Q: How does a binder cover a surface where aromatic rings sit among charged side chains, burying the rings while still satisfying the polar groups? That is the problem at this site on a DUF6197 family protein from Mycobacteroides chelonae.

The target is: MSEKTVVEILEGGLDYLRKNGWRRGDFGYENPGDTCKAFALGAIYAAGEVPAGNFWGSPINIRSAVHCLNDELPSNAHGSVTYFNDAIAKRRRDVERVFARAIKKAKLDAAESATQTVEAA

The starting 90-residue minibinder is: MSDEHEKIDIVVSIDPGLRMIIILEKDGKLLAKQILQLKVKVSDRLVGEYAEQALMHVKKDPTLRFEVKLLSLDRKTRTYRFRATRLPPQ

Co-folded model of the target and the binder:
Amino acid sequence: MSEKTVVEILEGGLDYLRKNGWRRGDFGYENPGDTCKAFALGAIYAAGEVPAGNFWGSPINIRSAVHCLNDELPSNAHGSVTYFNDAIAKRRRDVERVFARAIKKAKLDAAESATQTVEAA
Amino acid sequence: MSDEHEKIDIVVSIDPGLRMIIILEKDGKLLAKQILQLKVKVSDRLVGEYAEQALMHVKKDPTLRFEVKLLSLDRKTRTYRFRATRLPPQ
Repeated sequence: MSEKTVVEILEGGLDYLRKNGWRRGDFGYENPGDTCKAFALGAIYAAGEVPAGNFWGSPINIRSAVHCLNDELPSNAHGSVTYFNDAIAKRRRDVERVFARAIKKAKLDAAESATQTVEAA
Repeated sequence: MSDEHEKIDIVVSIDPGLRMIIILEKDGKLLAKQILQLKVKVSDRLVGEYAEQALMHVKKDPTLRFEVKLLSLDRKTRTYRFRATRLPPQ
């Protein structure tokens, strides 16, 4: 089984929210195969095909995807997508916009890394 | 080897008005304090994610790994005590 990239995880999370729905106050998603409404990080765990709730023990690309989301938050979210999801976002589209910004940034970062690798070769 | 088992204490409390306070300490010293005003009730499971996110802002290096374990929950004060223990790289 090949590892998913940060971009693939972020895109998969956005797709999960669009397909299955969004919620507050709980994960919604717990284990691979679930299709329940999920909060933002539930969607990330779903895209990574891992159980919810073990952030610091999850694969590095899942942790990096969450960092990307956190970097795109408004300042009143205090750098926490979990807090943004539960207290700032008014509707699913607000969370989707954060995902979209994170995807754009992650694609730019991936393109820059590919350029540096080609130059080193 | 001693640095591989770094331990951080994380205490989360939520009052009846849904004000969440998160305190992170290492070796008795304050690392960070966050005060968050929630607008919805959150599950015990999701409180753990708030603790992990708070640690993430203190430890921004994505190559770090920790085991974050709930040590106790006092339901009368709604206070959660977590211990984050640094794991070896991998």

A: It has to match both shape and polarity. All structures here, and the direction of every change in binding, come from computation, with no measurement to confirm them.

Q: The starting design is the current lead. Its loop residue Leu38 rests against target Tyr83. Weaker or stronger: the binder with p.Leu38Gly?

A: Neither, by prediction. Glycine makes no lasting target contact, which suggests that the leucine's packing contributes little.

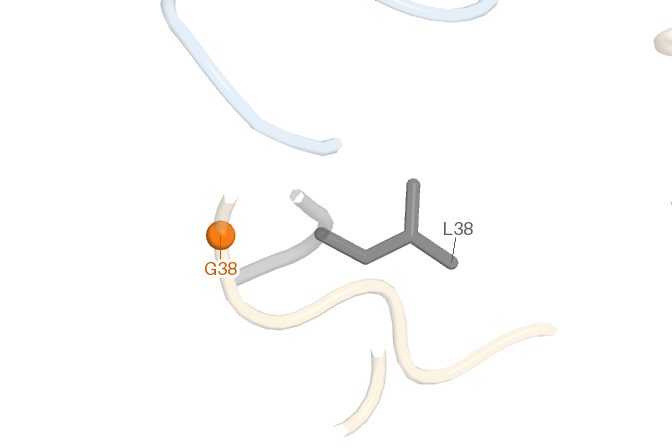
The p.Leu38Gly site, old binder overlaid on the new pose, with the old side chain gray, the replacement orange and no target residue (otherwise blue) near enough to draw. The close-ups each come from a single predicted structure, whose polar contacts are dashed; the text counts only contacts that most of the models share.

Q: Binder Phe66, in strand 4, lies against target Trp56. What happens to binding with p.Phe66Asn?

A: It is predicted to stay roughly unchanged. Asparagine still meets Trp56, so a ring seems unnecessary here.

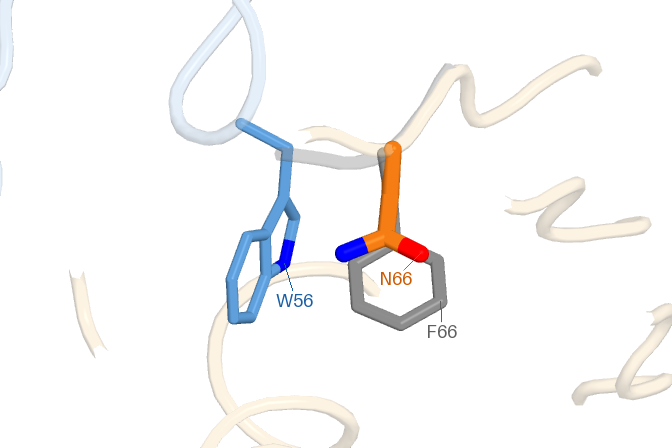
The p.Phe66Asn replacement beside target Trp56.

Q: Binder Leu36, in strand 3, contacts target His78 and Tyr83. Statement: p.Leu36Ala would impair recognition. True?

A: Not true; predicted recognition stays steady. Alanine keeps only Tyr83, and binder Gln53 loses its hydrogen bond to target Asn70, apparently at little cost.

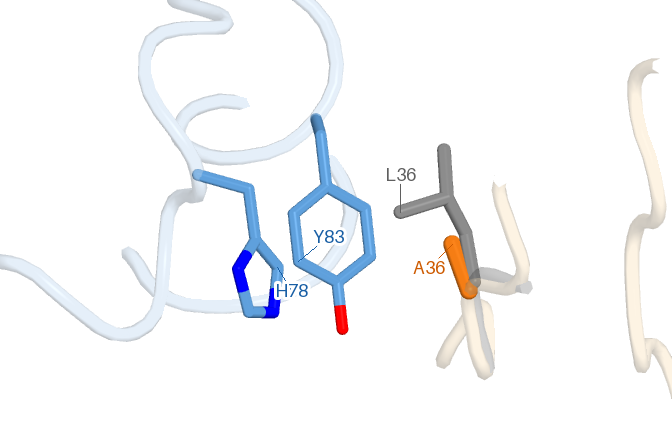
The p.Leu36Ala replacement with target His78 and Tyr83.

Q: Binder Arg65, in a loop, grazes target Trp56 and Arg63. What is the expected outcome of p.Arg65Lys?

A: Likely comparable to the current lead. Lysine keeps the positive charge and settles against target Gly57, without evident benefit.

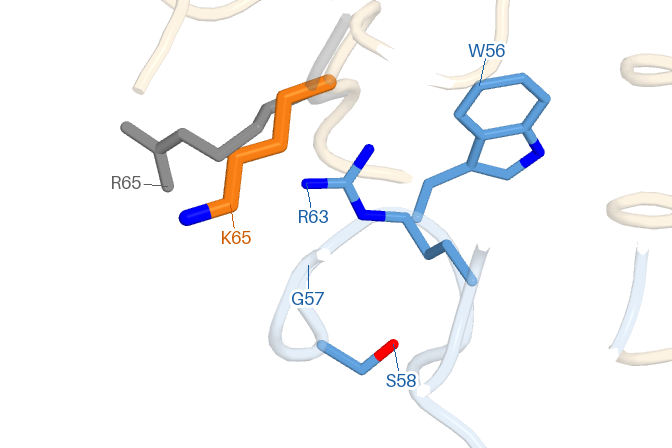
The p.Arg65Lys replacement with target Trp56, Gly57, Ser58 and Arg63.

Q: Binder Tyr50, in helix 1, lies against target Thr82 and Tyr83, hydrogen-bonding to Asp86 and the Thr82 backbone. Claim: the p.Tyr50Trp mutant binds better. Agree or disagree?

A: Disagree; it is predicted to be about equal. Tryptophan keeps the packing but neither hydrogen bond. Binder Leu38 and Gln53 also let go of target Tyr83 and Asn70, respectively, while binder Arg45 gains packing against target Glu30. The larger ring may offset the losses.

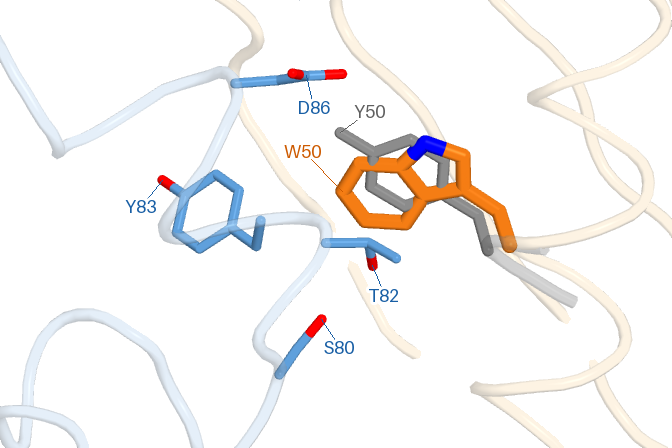
The p.Tyr50Trp replacement with target Ser80, Thr82, Tyr83 and Asp86.

Q: Binder Pro62, in a loop, hydrogen-bonds through its backbone to target Arg63. Weaker or stronger with p.Pro62Lys?

A: Stronger, by prediction, and this mutant becomes the current lead. Lysine keeps the backbone bond and also lies against target His67. Its long side chain probably covers surface that proline cannot reach.

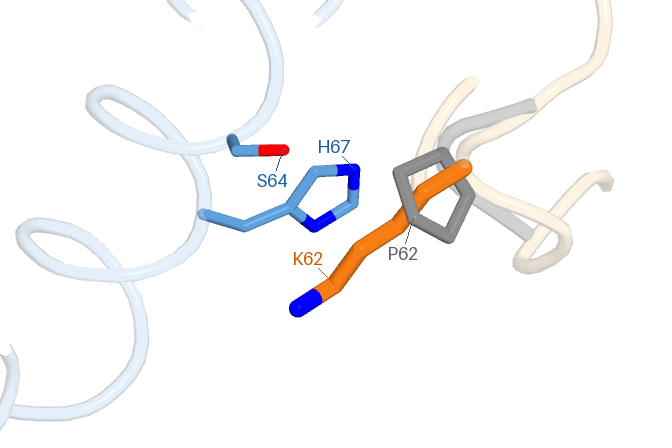
The p.Pro62Lys replacement with target Ser64 and His67.

Q: Binder Arg65 now skims target Trp56, Gly57 and Arg63. What happens if we go with p.Arg65Gly?

A: Predicted binding gets weaker, so arginine stays. Glycine retains only a glancing contact with Trp56. Such faint contacts hardly explain the drop; glycine may instead make the loop too flexible.

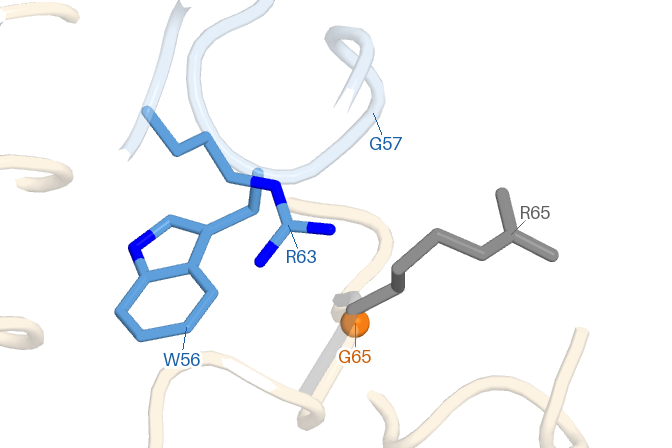
The p.Arg65Gly replacement with target Trp56, Gly57 and Arg63.

Q: Statement: p.Arg65Leu, replacing that same lightly engaged arginine, would impair recognition. True?

A: Not true; modelled recognition holds steady. Leucine brushes target Trp56, Gly57, Ser58 and Arg63. With lysine and leucine both tolerated, having a side chain here seems to matter more than its charge.

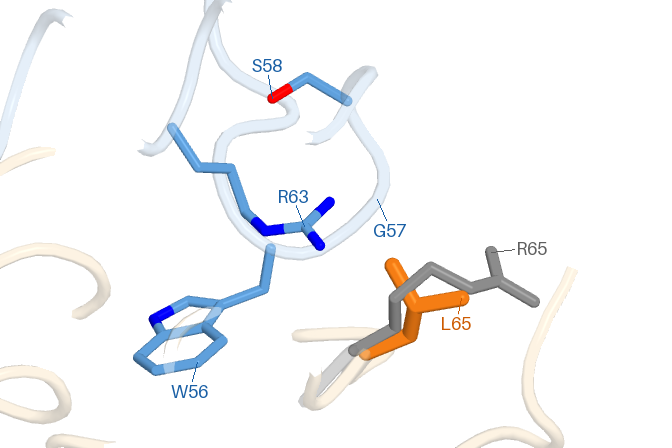
The p.Arg65Leu replacement with target Trp56, Gly57, Ser58 and Arg63.

Q: Binder Leu38 still leans on target Tyr83. Report the expected outcome of p.Leu38Ile.

A: Likely comparable to the current lead. Isoleucine, similar in size, keeps that contact. Binder Leu36 picks up target His78 while binder Tyr50 loses its bond to the target Thr82 backbone, perhaps an even trade.

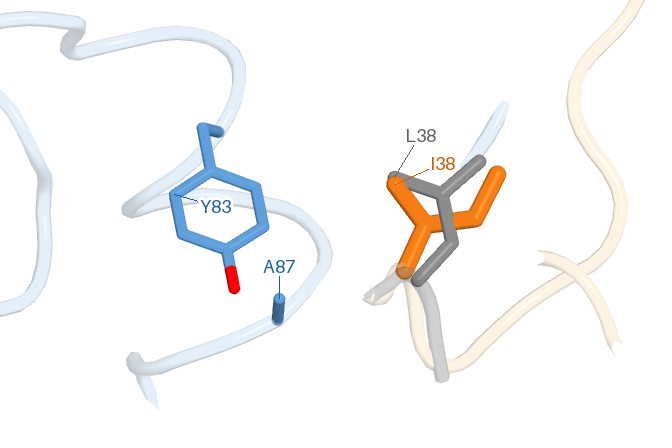
The p.Leu38Ile replacement with target Tyr83 and Ala87.

Q: Claim: p.Leu38Phe, at that same contact with target Tyr83, beats the current lead. Agree or disagree?

A: Disagree; it is predicted to bind worse. The ring touches target Tyr83 and Asp86, but binder Lys39 loses target Ala87, and binder Val40 loses target Arg24 and Asp86. Since glycine and isoleucine are tolerated, the likely trouble is bulk displacing the loop.

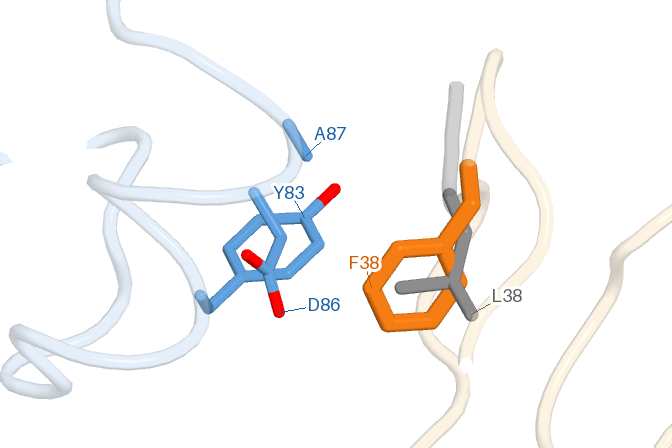
The p.Leu38Phe replacement with target Tyr83, Asp86 and Ala87.

Q: Binder Leu46, in helix 1, nestles against target Gly25, Asp26, Phe27 and Phe39. Weaker or stronger with p.Leu46Tyr?

A: Stronger, by prediction, so it joins Lys62 in the current lead. Tyrosine keeps those contacts, reaches target Thr82 and hydrogen-bonds to target Asp86. Its ring probably suits the phenylalanines while its hydroxyl satisfies the carboxylate. Other contacts shift too: for example, binder Glu49 trades target Leu41 and Tyr45 for Phe39, and binder Gln53 gains a bond to the target Val81 backbone.

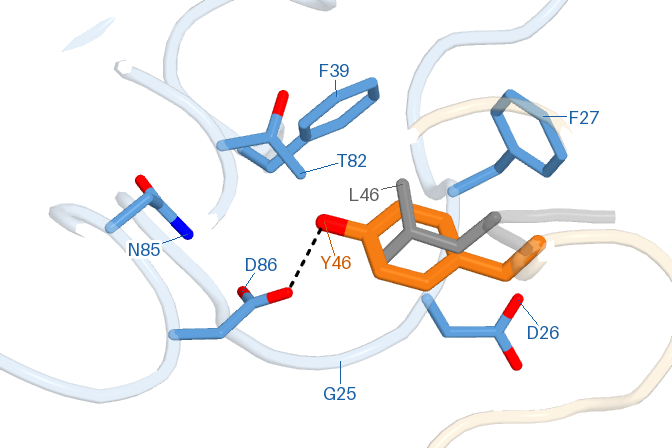
The p.Leu46Tyr replacement amid target Gly25, Asp26, Phe27, Phe39, Thr82 and Asp86.

Q: Binder Leu55, also in helix 1, touches target Trp56. What happens to binding with p.Leu55Trp?

A: Nothing much, in the prediction. The new ring still meets Trp56, and hydrogen bonds appear from binder Glu49 to target Tyr45 and between the backbones of binder Phe66 and target Gly57. The contacts leave the lack of gain unexplained.

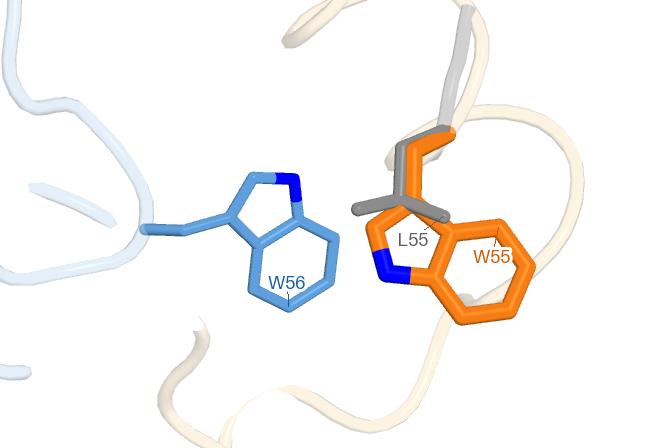
The p.Leu55Trp replacement beside target Trp56.

Q: Binder Tyr46 spans the patch from target Phe27 and Phe39 to Asp86. Statement: p.Tyr46Asp would impair recognition. True?

A: True; predicted recognition is far worse, so tyrosine stays. Aspartate keeps packing only with target Gly25 and Asp26 and puts a negative charge near Asp86. Lost packing, the missing hydrogen bond and repulsion probably combine, although binder Glu49 regains its bond to target Tyr45.

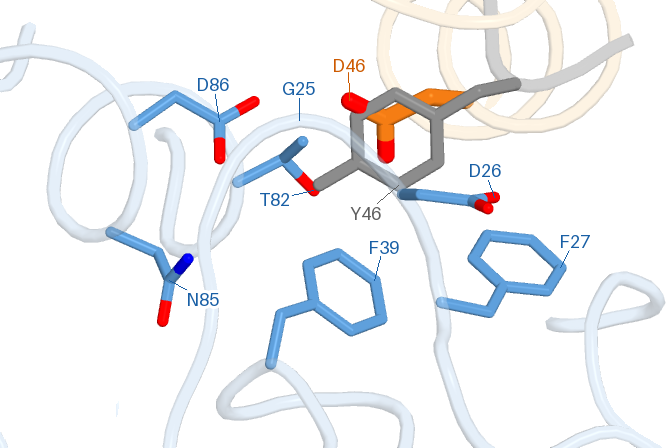
The p.Tyr46Asp replacement amid target Gly25, Asp26, Phe27, Phe39, Thr82 and Asp86.

Q: Binder Val42, in a loop, sits against target Gly25. What is the expected outcome of p.Val42Ile?

A: Likely comparable to the current lead. Isoleucine touches the same glycine, and its extra carbon appears to find no new partner.

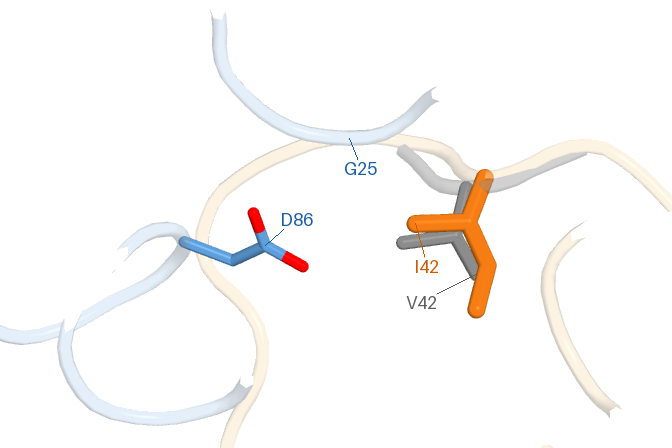
The p.Val42Ile replacement with target Gly25 and Asp86.

Q: Binder Arg45, in helix 1, lies on target Phe27 and forms a salt bridge with target Glu30. Claim: the p.Arg45Tyr mutant binds better. Agree or disagree?

A: Disagree; computed binding is about equal. The salt bridge goes, and tyrosine only grazes Phe27, suggesting that neither contact is essential.

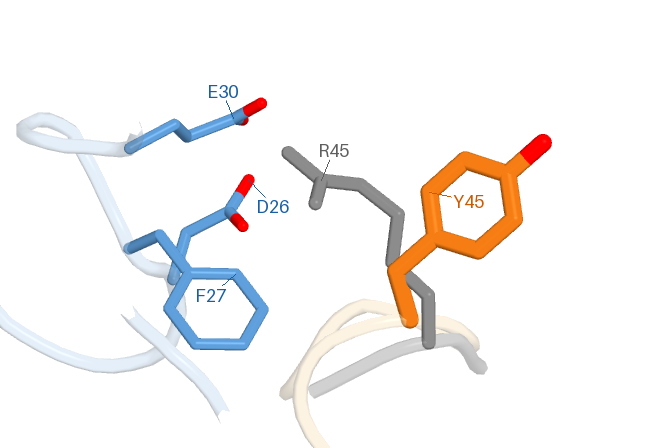
The p.Arg45Tyr replacement with target Asp26, Phe27 and Glu30.

Q: Binder Ser43, in a loop, hydrogen-bonds to target Asp26. Weaker or stronger with p.Ser43Gln?

A: Neither, by prediction. Glutamine rests against Asp26 and makes a backbone-to-backbone bond with target Gly25, while binder Arg45 gains a salt bridge to Asp26. One polar arrangement seems to substitute for another.

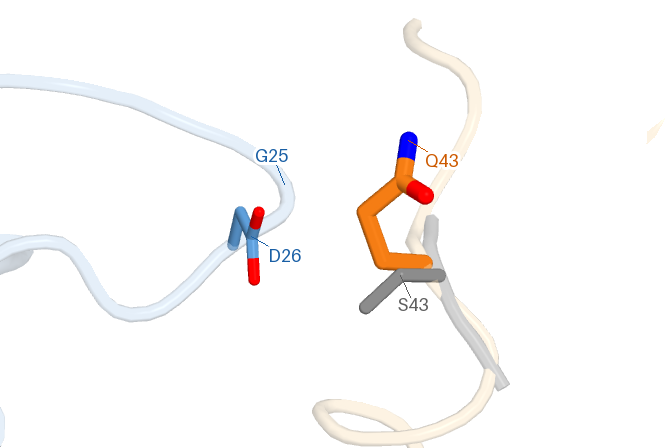
The p.Ser43Gln replacement with target Gly25 and Asp26.

Q: Which design comes out best overall?

A: The one carrying p.Pro62Lys and p.Leu46Tyr. It is predicted to bind far better than the starting design, and its interface is modelled with confidence.

Its sequence is: MSDEHEKIDIVVSIDPGLRMIIILEKDGKLLAKQILQLKVKVSDRYVGEYAEQALMHVKKDKTLRFEVKLLSLDRKTRTYRFRATRLPPQ

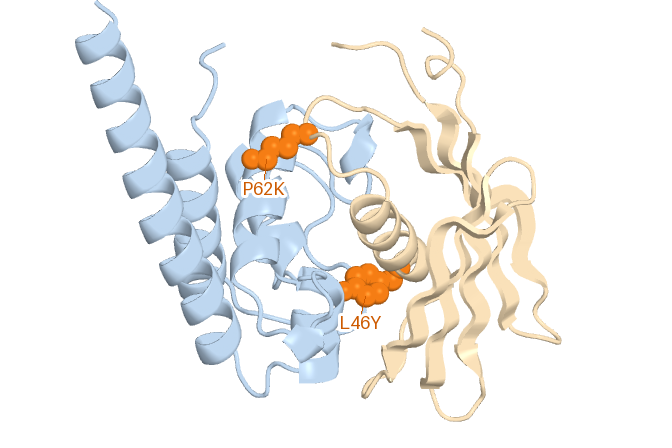
The final complex, with the target pale blue, the binder pale orange and binder Tyr46 and Lys62 as orange spheres.

Q: So what does this target want from a binder?

A: The predictions favor an interface built on helix 1, with a hydrogen-bonding aromatic, tyrosine, at binder position 46 to cover target Phe27 and Phe39 and reach Asp86. At loop position 62 they favor a long side chain, lysine, that reaches target His67 while the backbone holds target Arg63.

In the final model, binder Tyr50 covers target Thr82 and Tyr83, binder Gln53 bonds to target Asn70 and Val81, and binder Glu52, Leu55, Met56, Phe66 and Val68 gather around target Trp56. Of these, positions 50, 55 and 66 each tolerate the one replacement tried, and the rest are untested.

The predictions disfavor a short acidic side chain at binder position 46, a bulky ring at 38 and glycine at 65.